The target was the ATP-PPase domain of GMP synthase [glutamine-hydrolyzing] from Flavobacterium psychrophilum.

Target sequence: FTPNAFVSDMVAELKEKLQDDKVVLGLSGGVDSTVAAVLLHQAIGKNLYCIFVNNGLLRKNEFQSVLDQYKGMGLNVKGVDAGDRFLSELAGISDPETKRKTIGRVFIEVFDDESKIIENVKWLAQGTIYPDVIESVSVKGPSATIKSHHNVGGLPDYMKLQIVEPLRMLFKDEVRRVGATLGIDAELLGR

Starting minibinder sequence: GFVERQMRRYFRMKRQFENLDDDDEEGAQELLDAIKEFIDDFPEMRTDDVKELLGMPVSKEVLRNLLIYVRLFIQGIEAYDQ

This is the structural model for those sequences.
């Protein structure tokens, strides 16, 4: 495994696969989504649309600091300050399990609302890594390639997203090494 | 922890989806049932769009979009539960 060769090969693969299609990616502040975002940015530039949601529960100044770092890397990122919405939806809820479920629902709604603003988005990018794949199933060889869907009729355009997973074949240490090769700040890689 | 357990559930369902042949109606229904079981544990994820998908005839496209919403649900909790 050579990080430079991986970056070169993956950027070429993403360019061929994605062409001029628009891709949406949810940034979490974590290493996997960050490395996936920078790889995709090298492949498709302005056609990558990153969404970074502030639920109002992050540490003070952490949201803005991370958002500024993403923008400093040239990413097309929209910071969504949804803290008031999360607080409003959590009002009157004392049960921790019900709070967790509400947070999950509100995140879906916020991310979906922001994704629908992006005209003609075709792909959702995910920071899936190899341990995620093998913990659920035995690894398959070349047949694990992501395939186009043929049954897209009947859904609204915004529900026809396909999935792209640039890090699918990498272990966590390899993701960090790729991130370093891409020039991602050591602080972000260590989060 | 909680997030890790839900992510493992998600990846098991995602594997079922990836192994699903285009004409495997029984496998598609089994996967839909697994997704519905997840949603029954977390009924709050029944947004208007999720309800619309659940009301459609099962297809790989419907299943893929339901799995997208399962993943987004867990992502929301992960990003802000920690």
């Amino acid at each position: 495994f050579t990080p430079n060769a991986f970056v070169s090969d993956m950027v070429a693969e993403l360019k061929e696969k994605l062409q001029d299609d628009k891709v949406v990616l949810g940034l979490s502040g974590g290493v996997d989504s960050t490395v996936a975002a920078v790889l995709l940015h090298q492949a498709i530039g302005k056609n990558l649309y990153c969404i970074f949601v502030n639920n109002g529960l992050l540490r003070k100044n952490e949201f803005q600091s991370v958002l500024d770092q993403y923008k400093g890397m040239g990413l097309n990122v929209k910071g969504v300050d949804a803290g008031d919405r999360f607080l409003s939806e959590l009002a009157g809820i004392s049960d921790p399990e019900t709070k967790r479920k509400t947070i999950g629902r509100v995140f879906i709604e916020v991310f979906d609302d922001e994704s629908k603003i992006i005209e003609n988005v075709k792909w959702l990018a995910q920071g899936t890594i190899y341990p995620d794949v093998i913990e659920s199933v035995s690894v398959k060889g070349p047949s694990a390639t992501i395939k186009s869907h043929h049954n897209v009729g009947g859904l609204p355009d915004y529900m026809k997203l396909q999935i792209v997973e640039p890090l699918r074949m990498l272990f966590k240490d390899e993701v960090r090494r790729v991130g370093a090769t891409l020039g991602i700040d050591a602080e972000l890689l260590g989060r | 922890g909680f997030v890790e357990r839900q992510m493992r559930r998600y990846f098991r369902m995602k594997r079922q989806f990836e192994n699903l042949d285009d004409d495997d109606e029984e496998g598609a229904q089994e996967l839909l049932d697994a997704i519905k079981e997840f949603i029954d544990d977390f009924p709050e994820m029944r947004t208007d769009d999720v309800k619309e998908l659940l009301g459609m005839p099962v297809s790989k496209e419907v299943l893929r979009n339901l799995l997208i919403y399962v993943r987004l649900f867990i992502q929301g909790i992960e990003a802000y539960d920690q």

All structures and binding outcomes described here were predicted by computation, and none was checked by experiment.

The first candidate, R71S, came out about level with the starting design in the prediction. In the binder's helix 4, R71 had only grazed target Q126, whereas the serine formed a hydrogen bond to it. The pose also shifted, bringing binder M7 and F11 against target Y130 and taking binder D49 off target M159. Gains and losses may have cancelled, and the starting design remained the parent.

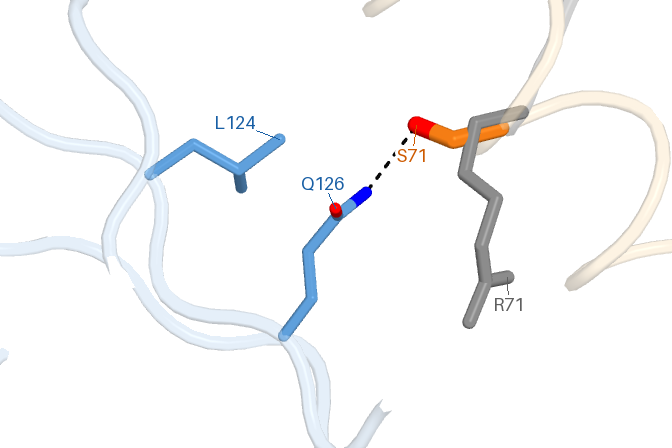
R71S beside target L124 and Q126, with the old side chain in gray, the new one in orange and target residues in blue. Dashes in these pictures mark polar contacts in a single prediction; the text goes by what most predictions agree on, which may be fewer bonds.

N65Q, also in helix 4, was predicted to boost binding greatly. The asparagine had rested against target M159 and hydrogen-bonded to its backbone. Glutamine, longer by a methylene, still touched M159, added contact with target K160 and made its hydrogen bond to the backbone of target L161 instead. The extra reach probably let the amide meet this target loop in a better geometry. A salt bridge between binder D49 and target K116 disappeared, but the candidate became the parent.

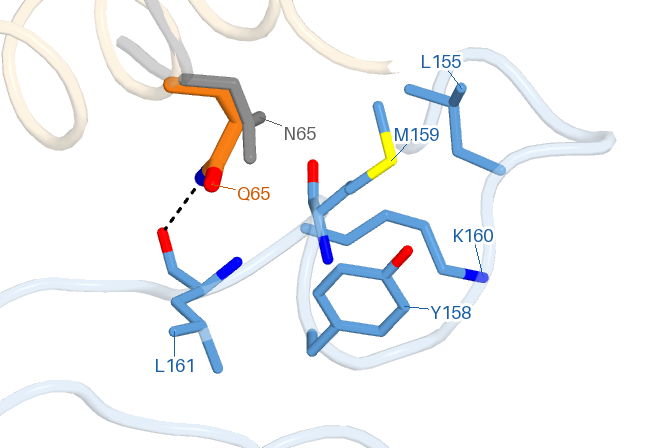
N65Q with target L155, Y158, M159, K160 and L161.

With D49S in helix 3, the design was expected to be a stronger binder than its parent. The aspartate had hydrogen-bonded to target Y158, but it also held a negative charge close to target D112. Serine gave up Y158, stayed against target M159 and formed a hydrogen bond with D112 itself. Turning a likely repulsion into a polar partnership plausibly explained the gain. The swap was carried forward alongside N65Q.

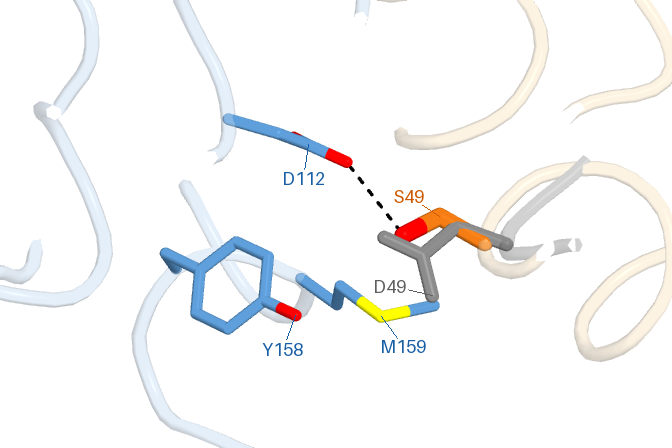
D49S next to target D112, Y158 and M159.

S49I, at the same position, was computed to be unfavorable. Isoleucine lay against target D112, Y158 and M159, but its side chain could not hydrogen-bond to the aspartate. The pose moved, and binder E52 lost its contacts with target L155 and M159. A branched hydrocarbon seemed a poorer neighbor for the carboxylate than a small hydroxyl, and the parent kept S49.

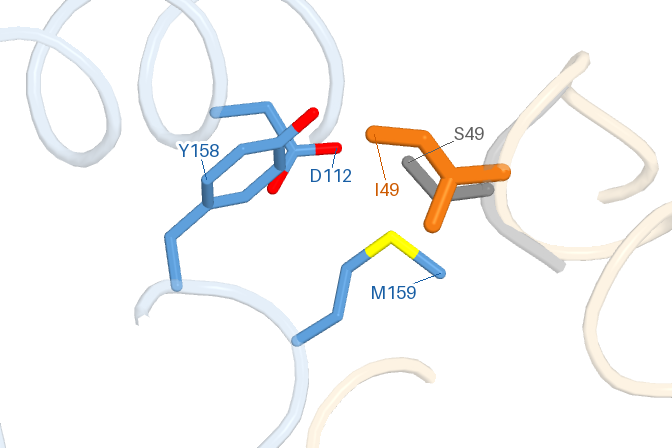
S49I among target D112, Y158 and M159.

The double swap E61Q+F73V, both in helix 4, came out far behind in the prediction. Binder position 61 traded contact with target V152 for K160. At position 73, the phenylalanine had stretched along a target helix over K101, G104 and I108, while the shorter valine no longer reached K101. Losing that broad aromatic cover could have been costly, but neither swap was tested alone, so the blame could not be assigned.

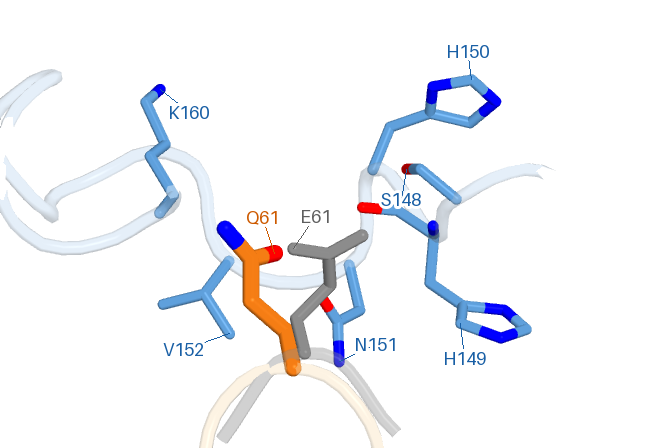
E61Q with the target stretch from S148 to V152, and K160.

T47Y, in the binder loop leading into helix 3, was predicted to diminish binding sharply. Threonine had sat against target I108 and E109, and tyrosine kept these while extending to D112. Elsewhere, binder E52 came away from target L155 and M159. The ring may have been too bulky for a spot beside D112, which was already the hydrogen-bonding partner of binder S49. The swap was dropped.

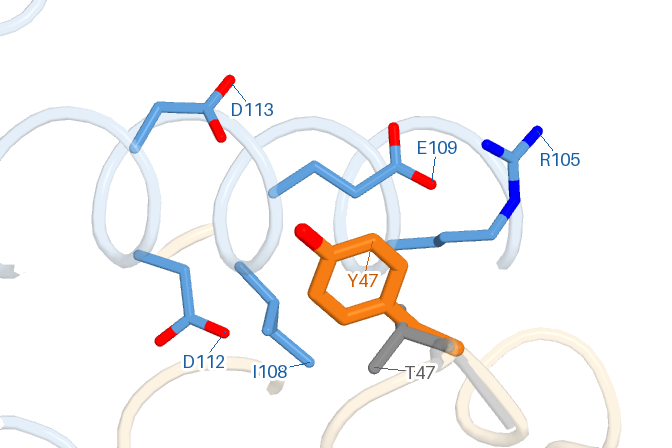
T47Y alongside target R105, I108, E109, D112 and D113.

Predicted binding was essentially unchanged by E18D in helix 1. The glutamate had formed a salt bridge with target R168 while lying near the like charge of target E165. The shorter aspartate did neither and touched target I146 instead. Removing an attraction and a repulsion together may have left little net effect, and the parent stayed as it was.

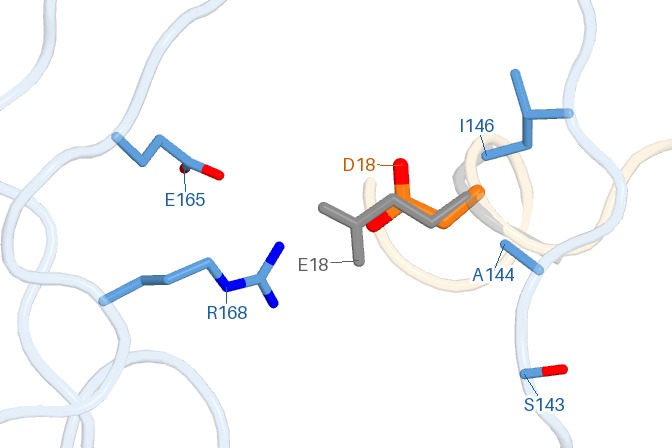
E18D near target S143, A144, I146, E165 and R168.

The candidate T47S+M56Q, which altered the loops on either side of helix 3, was expected to be a weaker binder. Lacking threonine's methyl group, serine held on to target E109 but lost I108. Binder M56 had lain against target V152 and L155, whereas glutamine only brushed L155. Each swap removed nonpolar contact with a hydrophobic part of the target, so either or both could have caused the decline.

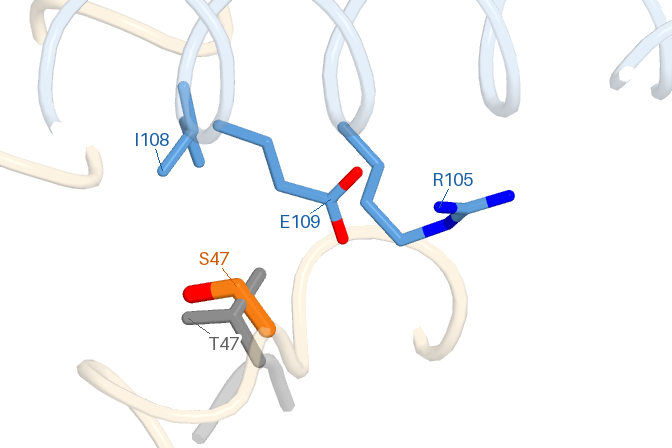
T47S facing target R105, I108 and E109.

K60Y in helix 4 was computed to be roughly neutral. The lysine had no consistent partner on the target, and the tyrosine settled against target T145 and I146. Meanwhile binder Y10 lost its hydrogen bond to target Q126, and binder E52 left target M159. The added ring contact apparently counted for little or was offset by those losses, and it was not carried forward.

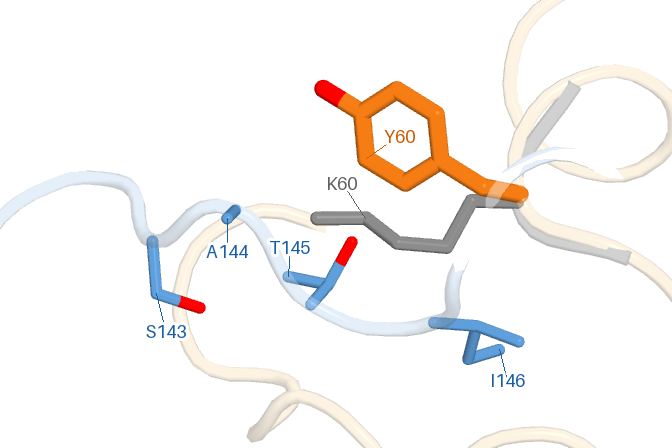
K60Y by target S143, A144, T145 and I146.

I68W, in the middle of helix 4, was computed to be strongly unfavorable. Isoleucine had fitted against a hydrophobic patch made of target L124, L161 and I163. Tryptophan kept L124 and L161 and reached target F111 and Y158, but lost I163. The hydrogen bond from binder R64 to the backbone of target L161 went as well. The large indole probably disturbed a fit that suited a compact aliphatic side chain, even though both residues were hydrophobic.

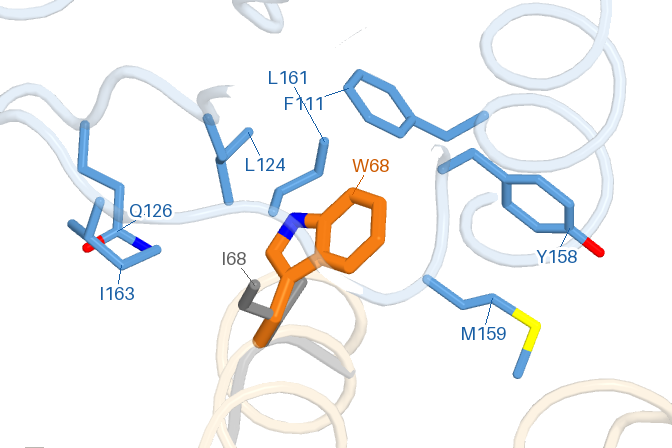
I68W surrounded by target residues including F111, L124, Y158, L161 and I163.

Near the end of helix 4, Y80E came out behind the parent in the prediction. Tyrosine had covered target L57, R100 and I103. Glutamate formed a salt bridge with R100 but left the leucine and isoleucine behind. The charge pair seemed a poor exchange for the ring's nonpolar contact, perhaps because the neighboring binder D81 already offered R100 a carboxylate.

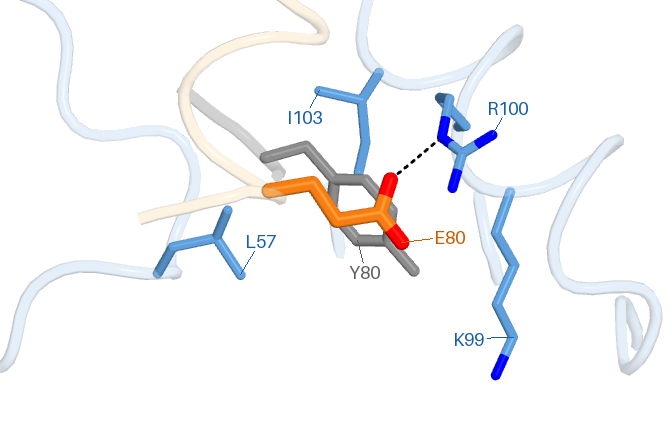
Y80E with target L57, K99, R100 and I103.

I77M, a turn earlier in the same helix, made no appreciable difference to predicted binding. Isoleucine had touched target R100, and the longer, more flexible methionine reached K101 too. Binder R71 gained hydrogen bonds to target Q126 and T128, while binder Y10 and F11 lost their respective contacts with them. The position appeared to accept either nonpolar side chain, and the parent retained I77.

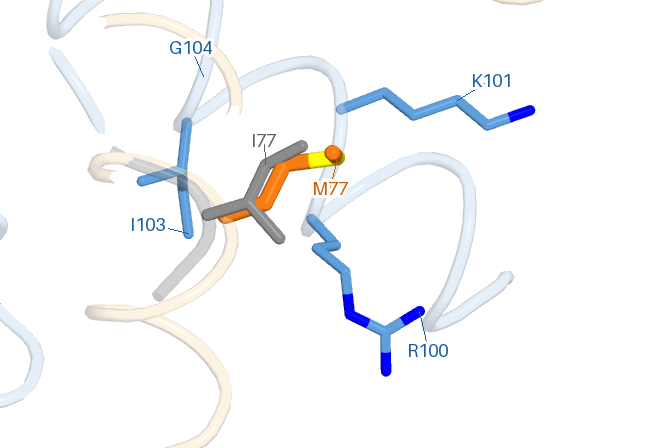
I77M against target R100, K101, I103 and G104.

Y10F+R71A, pairing swaps in helices 1 and 4, was predicted to diminish binding. Without its hydroxyl, binder position 10 could no longer hydrogen-bond to target Q126, and alanine at 71 had as little contact with Q126 as arginine had. The binder shifted, and its S49 lost contact with target M159. The missing hydrogen bond was an incomplete explanation, since it had also vanished in candidates that tied with the parent. The separate effects of the swaps remained unknown.

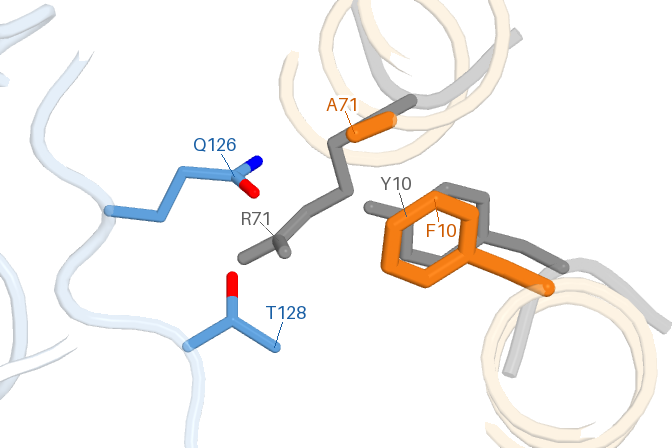
Y10F+R71A near target Q126 and T128.

With F11N+G76L, again in helices 1 and 4, the design was expected to be a much weaker binder. The prediction could not place it reliably on the target, so there were no new contacts to interpret. In the parent, F11 had rested on target T128 and D132, and G76 had just skimmed target I103 and F107. Leucine may have needed room that was not there, or the lost ring may have mattered, but this candidate could not distinguish the two.

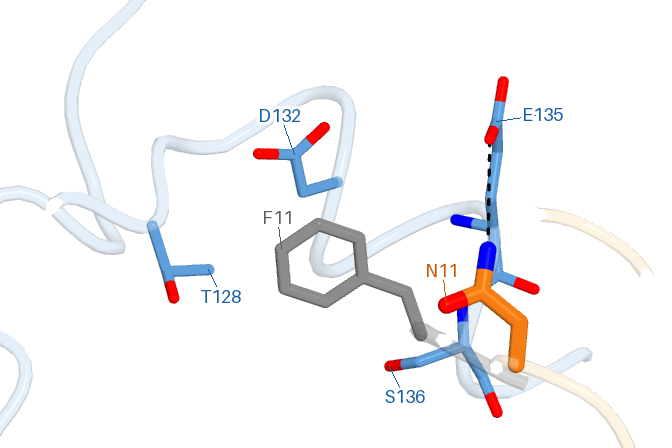
F11N shown with target T128, D132, E135 and S136.

S49K+Q65N fell far behind the parent in the prediction. Lysine gave up the hydrogen bond to target D112 for one to Y158 and brought a positive charge close to target K116. Asparagine went back to bonding with the backbone of target M159 and lost K160 and L161, and the pose shifted. The earlier result for N65Q suggested that reversing it accounted for part of the drop, with charge repulsion at position 49 a possible further cost.

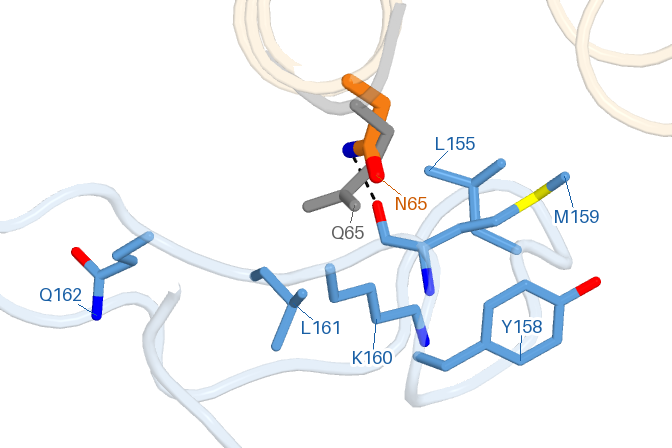
Q65N beside target L155 and the stretch from Y158 to Q162.

F42N+T47I, both in the loop between helices 2 and 3, came out slightly ahead in the prediction. Asparagine touched target K101, as phenylalanine had. Isoleucine kept threonine's contacts with target I108 and E109 and added R105. Branched like threonine but more nonpolar, it may have suited this helix surface without the bulk of tyrosine, although the small gain could not be credited to either swap alone. Both were carried into the new parent.

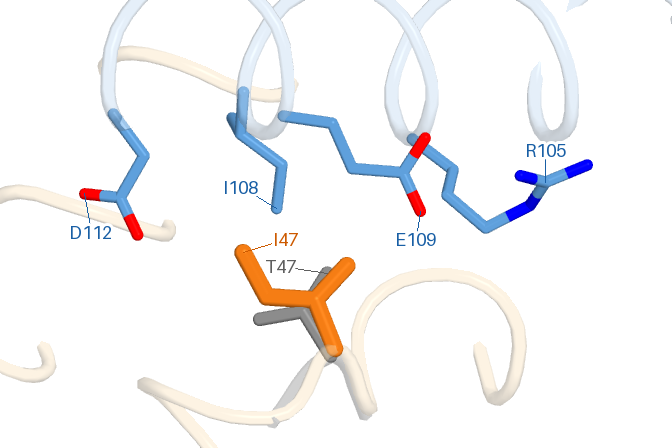
T47I along target R105, I108, E109 and D112.

F11Q in helix 1 was computed to be slightly unfavorable. The phenylalanine had lain against target T128, D132 and I134. Glutamine kept only D132 of these and gained a backbone hydrogen bond with target S136. The ring therefore seemed to contribute modestly, and the parent kept it. This mild loss also cast suspicion on G76L in the earlier pair, though glutamine was not an exact stand-in for asparagine.

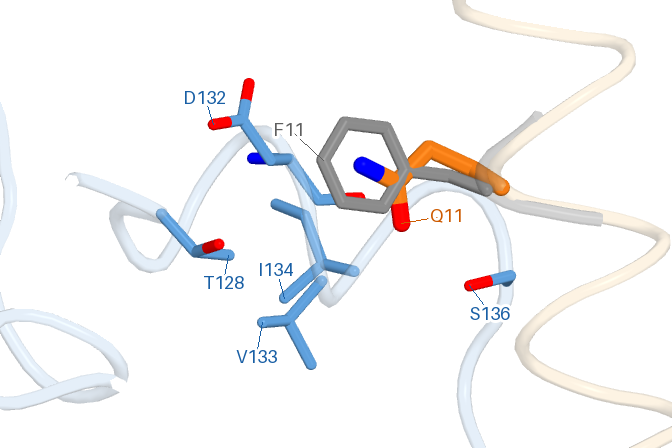
F11Q with target T128, D132, V133, I134 and S136.

The best design overall carried F42N+T47I+D49S+N65Q. Its interface was predicted with confidence, and it was expected to be a far stronger binder than the starting design.

Final sequence: GFVERQMRRYFRMKRQFENLDDDDEEGAQELLDAIKEFIDDNPEMRIDSVKELLGMPVSKEVLRQLLIYVRLFIQGIEAYDQ

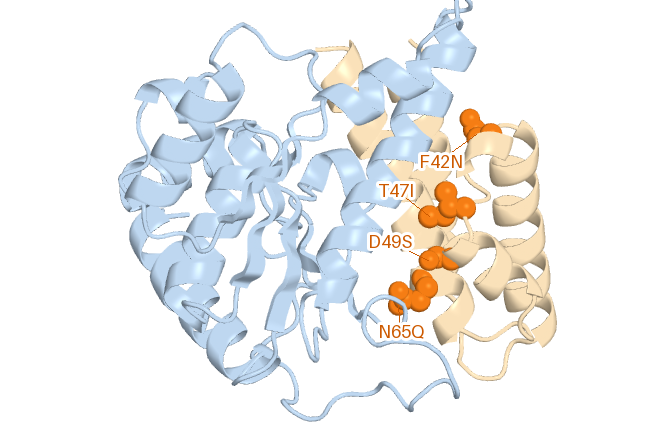
The whole final complex, with the target in pale blue, the binder in pale orange and the side chains changed by F42N+T47I+D49S+N65Q as orange spheres.

For this target, the predictions favored an interface carried mainly by binder helix 4 and supported by helix 3 and its flanking loops. The clearest preferences were glutamine at binder position 65, long enough to bond with the backbone of target L161, and a small, neutral hydrogen-bonding side chain at 49, facing target D112. They also favored compact isoleucine at 68 against target L124, L161 and I163, tyrosine at 80 over target L57 and I103, and, more mildly, phenylalanine at 11. Evidence from paired swaps pointed less firmly to a medium, branched side chain at binder position 47, methionine at 56, an aromatic ring at 73 and glycine at 76. Binder positions 18, 60, 71 and 77 tolerated the single swaps tried without predicted benefit.

The predictions disfavored bulky rings at binder positions 47 and 68, an acidic or branched hydrophobic residue at 49 (and possibly a basic one), and trading nonpolar cover at 80 for a salt bridge. Side chains matched to their site in length and polarity generally fared better than those that simply touched more of the target.